# Walking a nanobody across the ORF076 surface

The surface covered here is a mixed one: a greasy strip beside two acidic residues, with a lysine at the far edge. It belongs to ORF076, and the sequence shown may be only one domain of that protein. The binder is a nanobody, which reaches its target mainly through three variable loops, CDR1 to CDR3. Structures and outcomes alike were computed, by comparing how a structure prediction model scored each interface; nothing was measured.

Target, ORF076: MPIMLYYLNSEPRGNNYEVHSEECEYLPSSSHREFLGAFYDCQEAVQKAKNLHPSFKIDGCFFCSRDCHQF

Starting nanobody: QVQLQESGGGLVQAGGSLRLSCAASGTTFSIVYMGWYRQAPGKEREFVATILSSGSTRYADSVKGRFTISRDNAKNTVYLQMNSLKPEDTAVYYCAVVDEDDLDQLYWGQGTQVTVSS

The predicted pose of the binder on its target:
């Protein structure tokens, strides 16, 4: 998997916050997302989000981070 | 601290070409991600193209076949060759990089204006 930039929603969708790659059709606007970093896959991005926000329920976006989508 | 210097923007007629350059300085680490983004008035900044230290490239669908990203590692410089330009390509173009020392720090250039007249 090539390295991509990943972002986290600033506000939850349903019960959880979602990780999006930079190419995602559903990427939130710049004021509604937090940059997570450059990662090879969504698993790394999800782990970074969990480290930054231990109390958040973190999920992968169904469309751009399908391998990390659990909820 | 990575500093980015963009150049090559300007006014061009539809169907024309421009070549953007972005030189990175201020780091001794490898730059693992170099990319171009653009922002049209009233729109969000959007992904255009990226090139990794491996040479692997990705393009937004709207520019595939017309734009080519390349890099010169000796100069720490990324280029965007823009051919067959359309008025829809009018935007401020930004380069962005991530170096290997800090994968969660995204460095941005100041932007260069590209205007495509019909």
């Amino acid at each position: 998997m090539p390295i991509m930039l990943y972002y986290l929603n600033s506000e939850p969708r349903g019960n959880n916050y979602e990780v999006h790659s930079e190419e995602c059709e559903y990427l939130p606007s710049s004021s509604h997302r937090e940059f997570l970093g450059a990662f090879y896959d969504c698993q790394e991005a999800v782990q970074k989000a969990k480290n930054l926000h231990p109390s958040f329920k973190i999920d992968g976006c169904f469309f751009c981070s399908r391998d990390c989508h659990q909820f | 601290q990575v500093q980015l210097q963009e150049s090559g923007g300007g006014l061009v007629q539809a169907g024309g070409s421009l070549r953007l350059s972005c030189a990175a300085s201020g780091t001794t680490f490898s730059i693992v991600y170099m990319g171009w983004y653009r922002q049209a008035p009233g729109k969000e900044r959007e992904f255009v193209a990226t090139i990794l230290s491996s040479g692997s490239t990705r393009y937004a669908d709207s520019v595939k076949g017309r734009f080519t990203i390349s890099r010169d590692n000796a100069k720490n410089t990324v280029y965007l060759q823009m051919n067959s330009l359309k008025p829809e390509d009018t935007a401020v173009y930004y380069c962005a990089v991530v170096d290997e020392d800090d994968l969660d720090q995204l460095y941005w250039g100041q932007g260069t204006q590209v205007t495509v007249s019909s």

Residues are numbered sequentially along each chain shown. On the target, Pro2, Ile3, Met4, Leu5 and Phe35 formed the greasy strip, Glu22 and Glu23 the acidic patch, and Lys48 the basic edge. In the starting model, the binder's CDR1 and CDR2 covered the first strand and the glutamates, while CDR3 ran along Phe35 and Ala38 towards Lys48. From the framework, Tyr37, Glu44 and Phe47 added contacts to Glu22, Ser30 and the glutamate pair.

Each trial altered the incumbent, meaning the best design so far. The start was the first incumbent.

## Trial 1: Arg58Lys

Arg58, in CDR2, packed against the target's Met4 and Glu23 and formed salt bridges with Glu22 and Glu23. The swap kept the positive charge on a different side chain.

Versus the incumbent, the Arg58Lys variant was predicted to be the weaker binder, so Arg58 stayed. The model gave no placement firm enough to read new contacts from. Lysine may have shared its charge less well between the two glutamates.

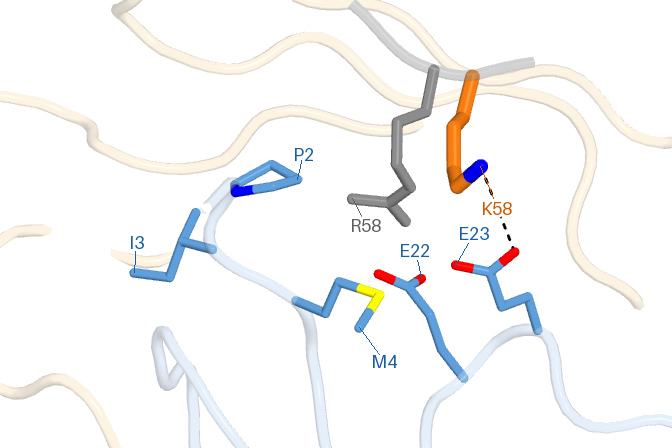
Arg58Lys near target residues Pro2, Ile3, Met4, Glu22 and Glu23, with the old side chain in gray, the new one in orange and the target in blue. These views use one predicted model apiece and draw its polar contacts as dashes; a bond that most other predictions lack is treated as absent in the text.

## Trial 2: Tyr33Asn, Val98Tyr and Asp104Phe

Three swaps came together. Tyr33, in CDR1, packed on the target's Leu5 and Glu22 and hydrogen-bonded to Glu22. In CDR3, Val98 packed on Ala38, and Asp104 held Lys48 through a salt bridge.

With this trio, predicted binding came out weaker than for the incumbent, which was kept. The new contacts could not be read reliably. Phenylalanine cannot form a salt bridge with Lys48, a likely cost, but the three effects cannot be separated.

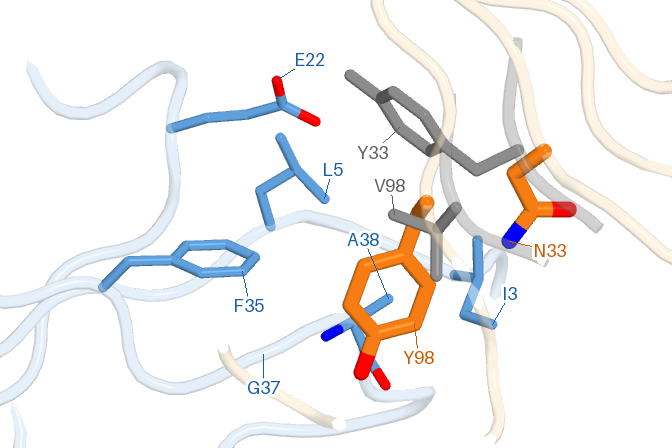
Tyr33Asn and Val98Tyr, laid onto the earlier pose, near target residues Ile3, Leu5, Glu22, Phe35, Gly37 and Ala38.

## Trial 3: Arg58Thr and Leu106Lys

Arg58 again faced the glutamates. Leu106, in CDR3, packed between the target's Leu5 and Phe35. Threonine replaced the first and lysine the second.

For this pair, binding to the target was predicted to deteriorate, and the incumbent stood. No dependable contacts emerged. The pair removed a charge near acids and put one near greasy side chains, and either change could have hurt.

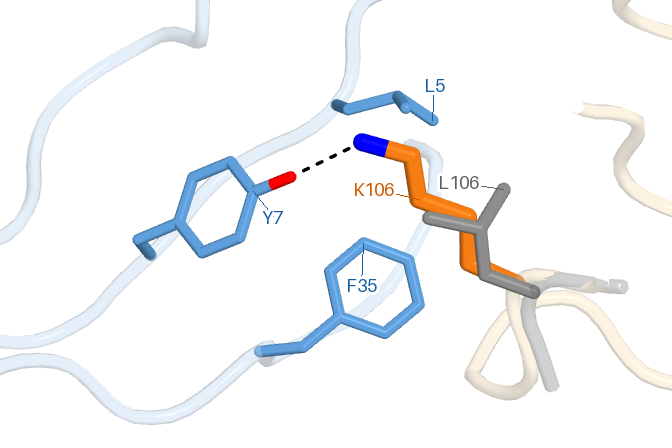
Leu106Lys near target residues Leu5, Tyr7 and Phe35.

## Trial 4: Tyr33Glu and Leu106Phe

Here the CDR1 tyrosine beside Glu22 became an acid, and the CDR3 leucine between Leu5 and Phe35 became a larger aromatic.

Versus the incumbent, the double variant was predicted to be the weaker binder, and neither swap was carried forward. Its contacts were too uncertain to describe. A glutamate at 33 would probably be repelled by Glu22; the part played by phenylalanine is unknown.

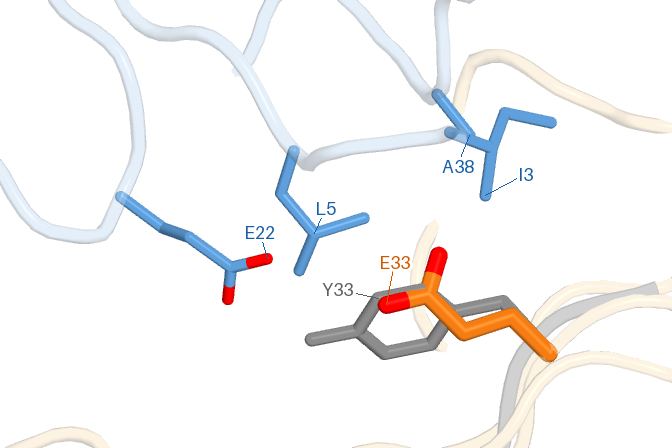
Tyr33Glu, laid onto the earlier pose, near target residues Ile3, Leu5, Glu22 and Ala38.

## Trial 5: Leu52Phe, Asp104Ala and Leu106His

Leu52, in CDR2, packed on the target's Pro2 and Ile3. It was changed along with Asp104, the partner of Lys48, and Leu106, the neighbour of Leu5 and Phe35.

With all three swaps, predicted binding came out weaker than for the incumbent, which remained in place. The model did not settle on clear contacts. Alanine has no charge to offer Lys48, which may account for part of the loss.

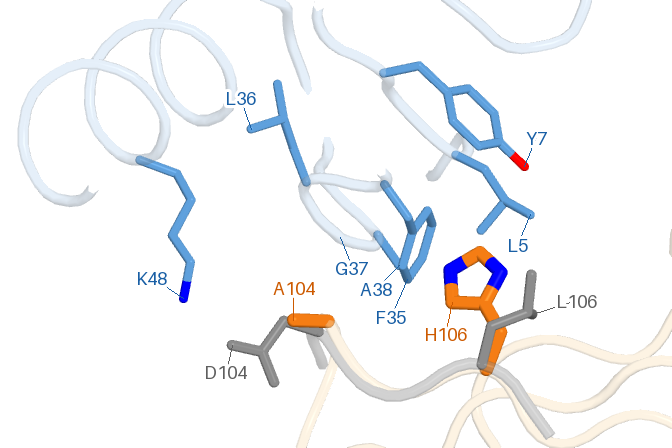
Leu106His and Asp104Ala, laid onto the earlier pose, near target residues Leu5, Tyr7, Phe35, Leu36, Gly37, Ala38 and Lys48.

## Trial 6: Leu52Asp and Leu106Ile

The same two greasy positions were changed again: Leu52, against Pro2 and Ile3, became an acid, and Leu106, against Leu5 and Phe35, became its branched isomer.

For this pair, binding to the target was predicted to improve, and the double variant became the incumbent. Asp52 still packed on Pro2 and Ile3, and its side chain also hydrogen-bonded to the backbone of Ile3. Ile106 kept both of leucine's contacts. The added hydrogen bond is a plausible source of the gain, though this trial alone could not assign it.

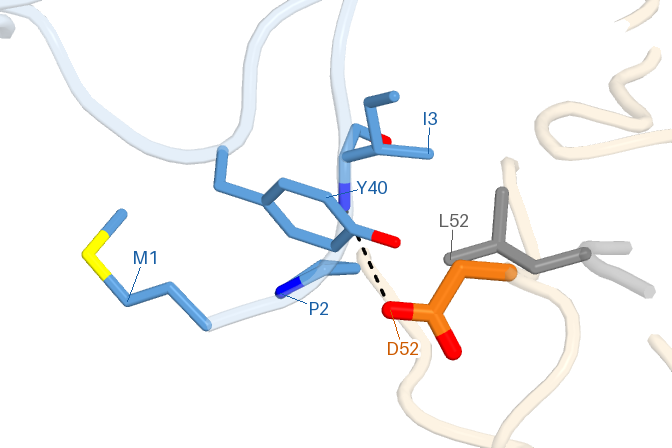
Leu52Asp near target residues Met1, Pro2, Ile3 and Tyr40.

## Trial 7: Asp52Leu

This swap put leucine back at position 52 while leaving Ile106 in place. Asp52 had packed on Pro2 and Ile3 and bonded to the Ile3 backbone.

Versus the incumbent, the Asp52Leu variant was predicted to be the weaker binder, so Asp52 stayed. No firm contacts could be read. Leucine's side chain cannot hydrogen-bond, which fits the loss and suggests that Asp52 mattered in the previous pair.

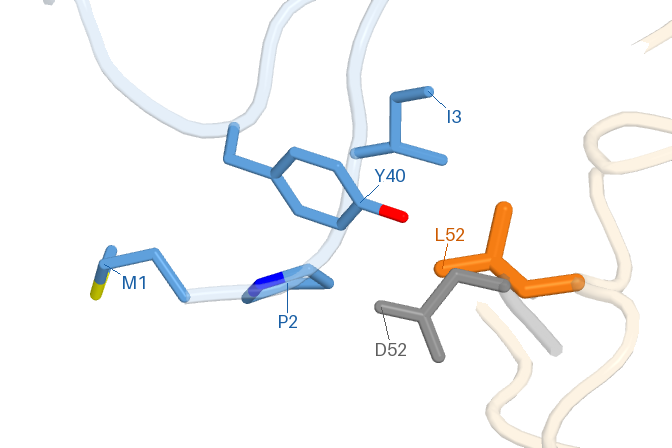
Asp52Leu near target residues Met1, Pro2, Ile3 and Tyr40.

## Trial 8: Asp52Phe

The same aspartate, with the same contacts to Pro2 and Ile3, was exchanged for a bulky aromatic.

With Asp52Phe, predicted binding came out weaker than for the incumbent, and Asp52 was retained. The new contacts were unclear. Like leucine, phenylalanine has no polar group to replace the bond to Ile3.

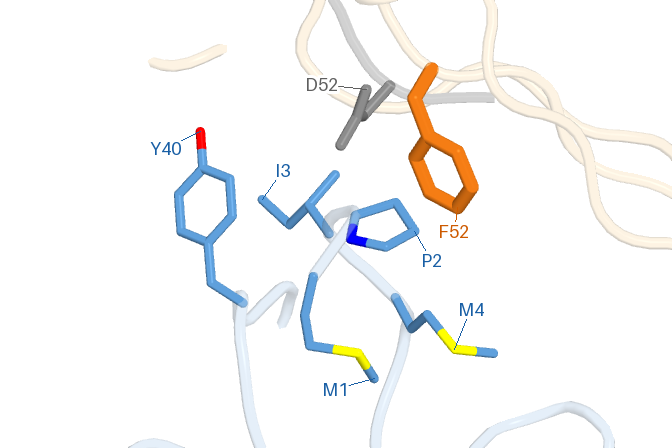
Asp52Phe near target residues Met1, Pro2, Ile3, Met4 and Tyr40.

## Trial 9: Ser56Ala and Ile106Gly

Ser56, in CDR2, packed on the target's Pro2, a contact that had appeared with the current incumbent. Ile106 filled the space by Leu5 and Phe35. Both were cut down.

For this pair, binding to the target was predicted to deteriorate by a large margin, leaving the incumbent unchanged. No reliable contacts were available. Glycine has no side chain to cover Leu5 and Phe35, a probable contributor, but the serine swap was not tested separately.

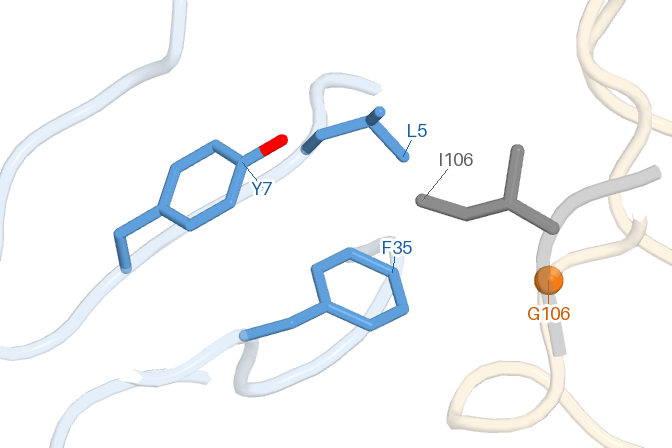
Ile106Gly near target residues Leu5, Tyr7 and Phe35.

## Trial 10: Tyr33Phe, Asp52Gln and Thr57Asp

Tyr33 now packed on Ile3, Met4, Leu5 and Glu22, with its hydrogen bond to Glu22 intact. Asp52 held Ile3, and Thr57, also in CDR2, made only slight contact with Pro2. All three were changed.

Versus the incumbent, the triple variant was predicted to be the weaker binder and was set aside. Its contacts were not resolved with confidence. Phenylalanine lacks the hydroxyl that tyrosine can use for hydrogen bonding, one possible cost among three changes.

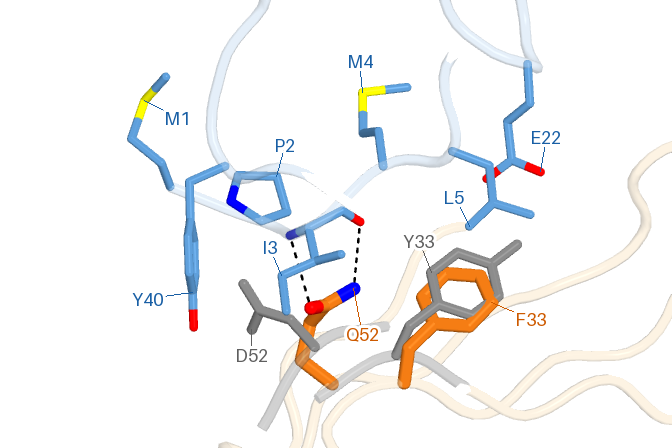
Tyr33Phe and Asp52Gln near target residues Met1, Pro2, Ile3, Met4, Leu5, Glu22 and Tyr40.

## Trial 11: Tyr33Val

Tyr33, with its four packing partners and its bond to Glu22, was replaced alone by a small greasy residue.

With Tyr33Val, predicted binding came out weaker than for the incumbent, so the tyrosine stayed. Val33 touched only Ile3. Thr50 of the binder picked up a hydrogen bond to Glu22, but Val32, Asp52 and Val98 lost packing on Ile3, Pro2 and Ala38 respectively. Valine is probably too small and too nonpolar to do tyrosine's double job.

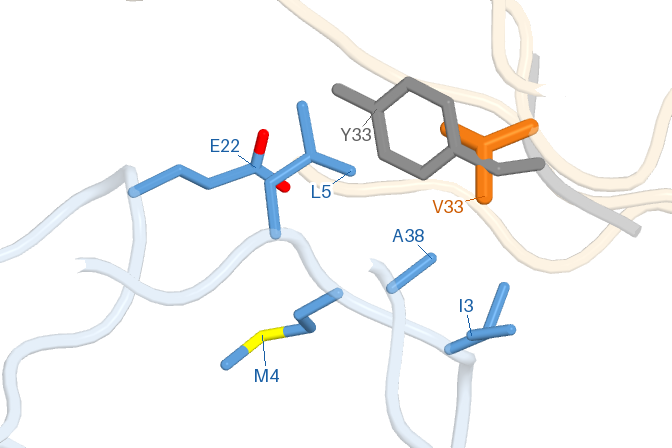
Tyr33Val near target residues Ile3, Met4, Leu5, Glu22 and Ala38.

## Trial 12: Asp52Leu and Ile106Phe

Two positions seen before were changed together: Asp52, bonded to the Ile3 backbone, and Ile106, packed on Leu5 and Phe35.

For this pair, binding to the target was predicted to deteriorate sharply, and the incumbent held its place. No trustworthy contacts were given. Losing aspartate's polar group fits the decline, and phenylalanine's extra bulk may have added to it.

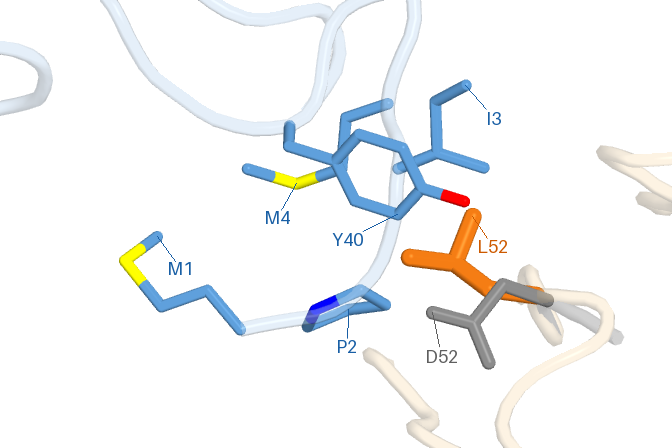
Asp52Leu, laid onto the earlier pose, near target residues Met1, Pro2, Ile3, Met4 and Tyr40.

## Trial 13: Tyr33Arg

Tyr33 was tried once more, this time as a long, positively charged side chain facing Glu22.

Versus the incumbent, the Tyr33Arg variant was predicted to be an equally good binder; with no gain, the incumbent was kept. Arg33 packed on Ile3 and Leu5 and formed a salt bridge with Glu22. That charge pairing may have offset the lost packing on Met4.

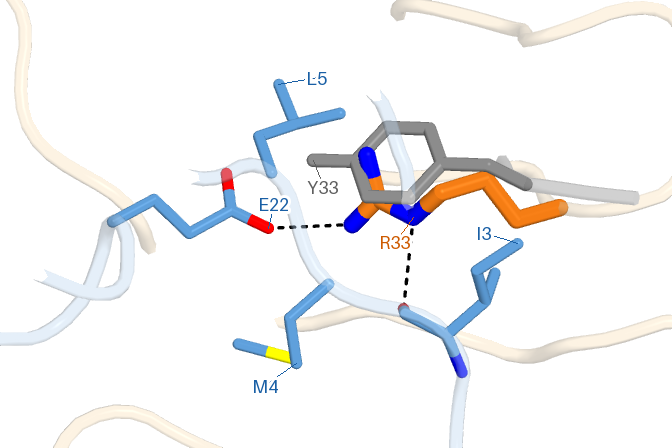
Tyr33Arg near target residues Ile3, Met4, Leu5 and Glu22.

## Trial 14: Thr50Arg

Thr50, in CDR2, only grazed Ile3, Met4 and Glu22. Arginine gave it much more reach.

With Thr50Arg, predicted binding came out about equal to the incumbent, which stayed. Arg50 packed on Pro2 and hydrogen-bonded to the Ile3 backbone, but Tyr33 and Arg58 lost packing on Met4, and Ser56 lost Pro2. The new contacts and the losses may roughly have cancelled.

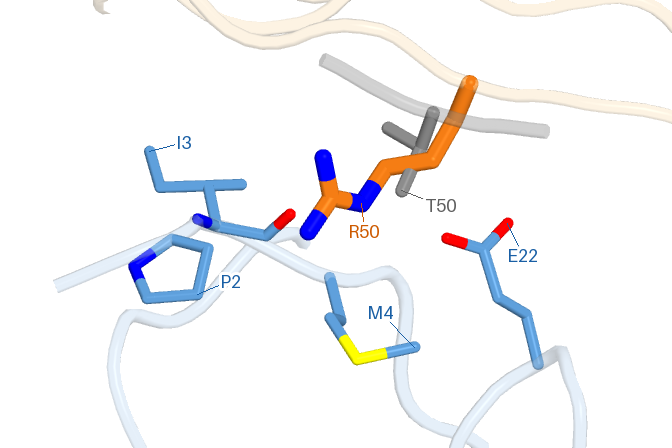
Thr50Arg near target residues Pro2, Ile3, Met4 and Glu22.

## Trial 15: Met34Thr, Asp52Leu and Ile106Leu

Met34, in CDR1, had no steady contact with the target. It was changed alongside the familiar Asp52 and Ile106, both of which returned to leucine.

For this trio, binding to the target was predicted to persist unchanged, so the incumbent was not replaced. Leu52 kept Pro2 and Ile3 but not the hydrogen bond, and Leu106 kept Leu5 and Phe35. Some packing by Tyr33, Tyr37 and Ser56 disappeared. The contacts do not explain why the result held level; Met34Thr may have compensated indirectly.

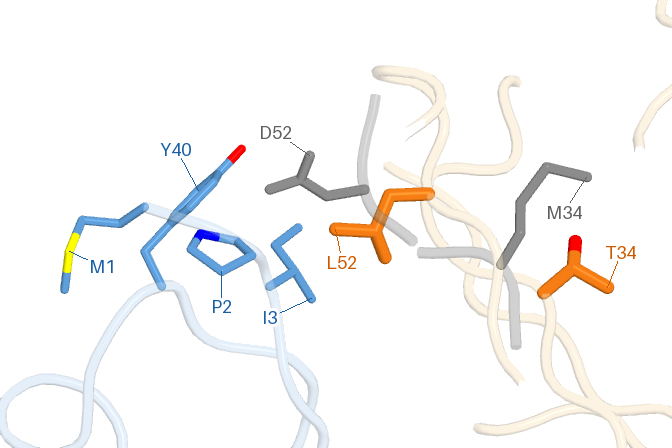
Asp52Leu and Met34Thr near target residues Met1, Pro2, Ile3 and Tyr40.

## Trial 16: Arg58Lys

The opening swap was repeated on the newer background, with Asp52 and Ile106 present. Arg58 now packed on Pro2, Met4 and Glu23 and formed a salt bridge with Glu23.

Versus the incumbent, the Arg58Lys variant was predicted to be by far the stronger binder, and it became the new incumbent. Lys58 packed on Met4 and Glu23, while Thr50 gained packing on Met4 and Tyr33 lost it. These contacts do not explain so large a gain. The same swap had fared worse on the start, so its value seems to depend on its surroundings.

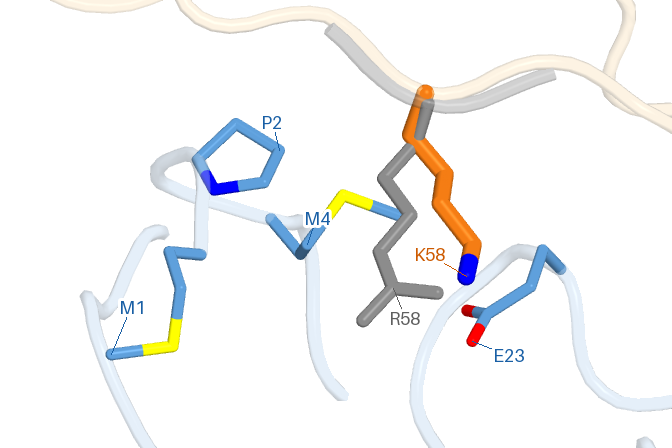
Arg58Lys near target residues Met1, Pro2, Met4 and Glu23.

## Trial 17: Val32Leu, Leu103Glu and Asp104Ser

Val32, in CDR1, packed on Ile3. Leu103, in CDR3, paired backbone to backbone with Ala38, and Asp104 formed its salt bridge with Lys48. All three changed at once.

With this trio, predicted binding came out stronger than for the incumbent, and all three swaps were carried forward. Leu32 kept Ile3. Glu103 kept the backbone pairing and added packing on Phe39. Ser104 exchanged the salt bridge for hydrogen bonds to Lys48 and the Leu36 backbone. Those added contacts may have helped, but no single swap can take the credit.

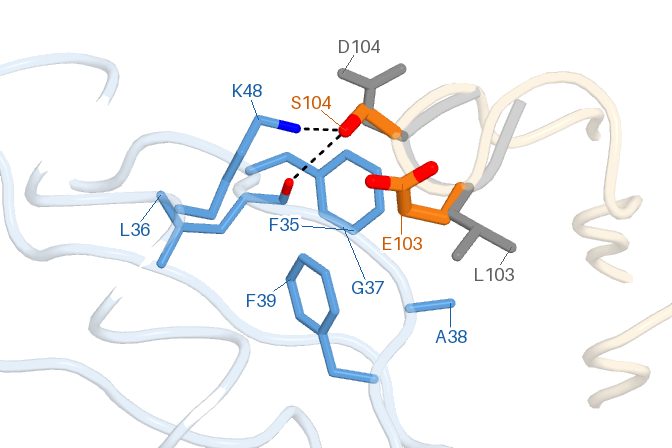
Leu103Glu and Asp104Ser near target residues Phe35, Leu36, Gly37, Ala38, Phe39 and Lys48.

## The final design

The overall best was the trial 17 design, predicted to bind far better than the start. It carried Val32Leu, Leu52Asp, Arg58Lys, Leu103Glu, Asp104Ser and Leu106Ile.

Final nanobody: QVQLQESGGGLVQAGGSLRLSCAASGTTFSILYMGWYRQAPGKEREFVATIDSSGSTKYADSVKGRFTISRDNAKNTVYLQMNSLKPEDTAVYYCAVVDEDDESQIYWGQGTQVTVSS

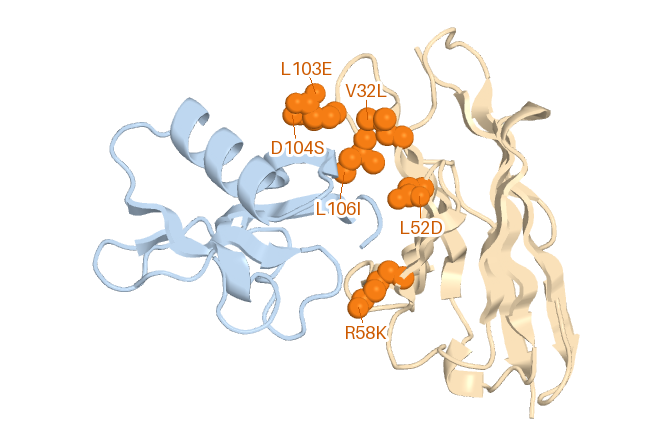
The whole final complex, with the target in pale blue, the binder in pale orange and the side chains that differ from the start as orange spheres.

## What this target wants from a binder

At position 33, the predictions favor a side chain that combines reach with a polar or positive partner for Glu22. Tyrosine did this, and arginine matched it; valine alone fell short, and an acid looks risky beside Glu22.

Position 52 favors aspartate, which can pack on Pro2 and Ile3 while bonding to the Ile3 backbone. Leucine and phenylalanine each did worse as single swaps, though leucine held level in one combination.

Position 106 favors a mid-sized greasy residue against Leu5 and Phe35. Isoleucine and leucine both kept those contacts. Lysine, histidine, glycine and phenylalanine appeared only in weaker combinations, so the case against each is suggestive.

Position 58, near Met4 and Glu23, favors lysine, but only on the later background. A swap that fails once may merit another try after its neighbours change.

Along the CDR3 edge, glutamate at 103 and serine at 104 suit Phe39, Leu36 and Lys48 in the final model. Position 104 seems to want a polar side chain, since phenylalanine and alanine appeared only in weaker combinations. At position 32, leucine keeps the greasy contact with Ile3. These CDR3 and position 32 preferences rest on combined swaps and remain tentative.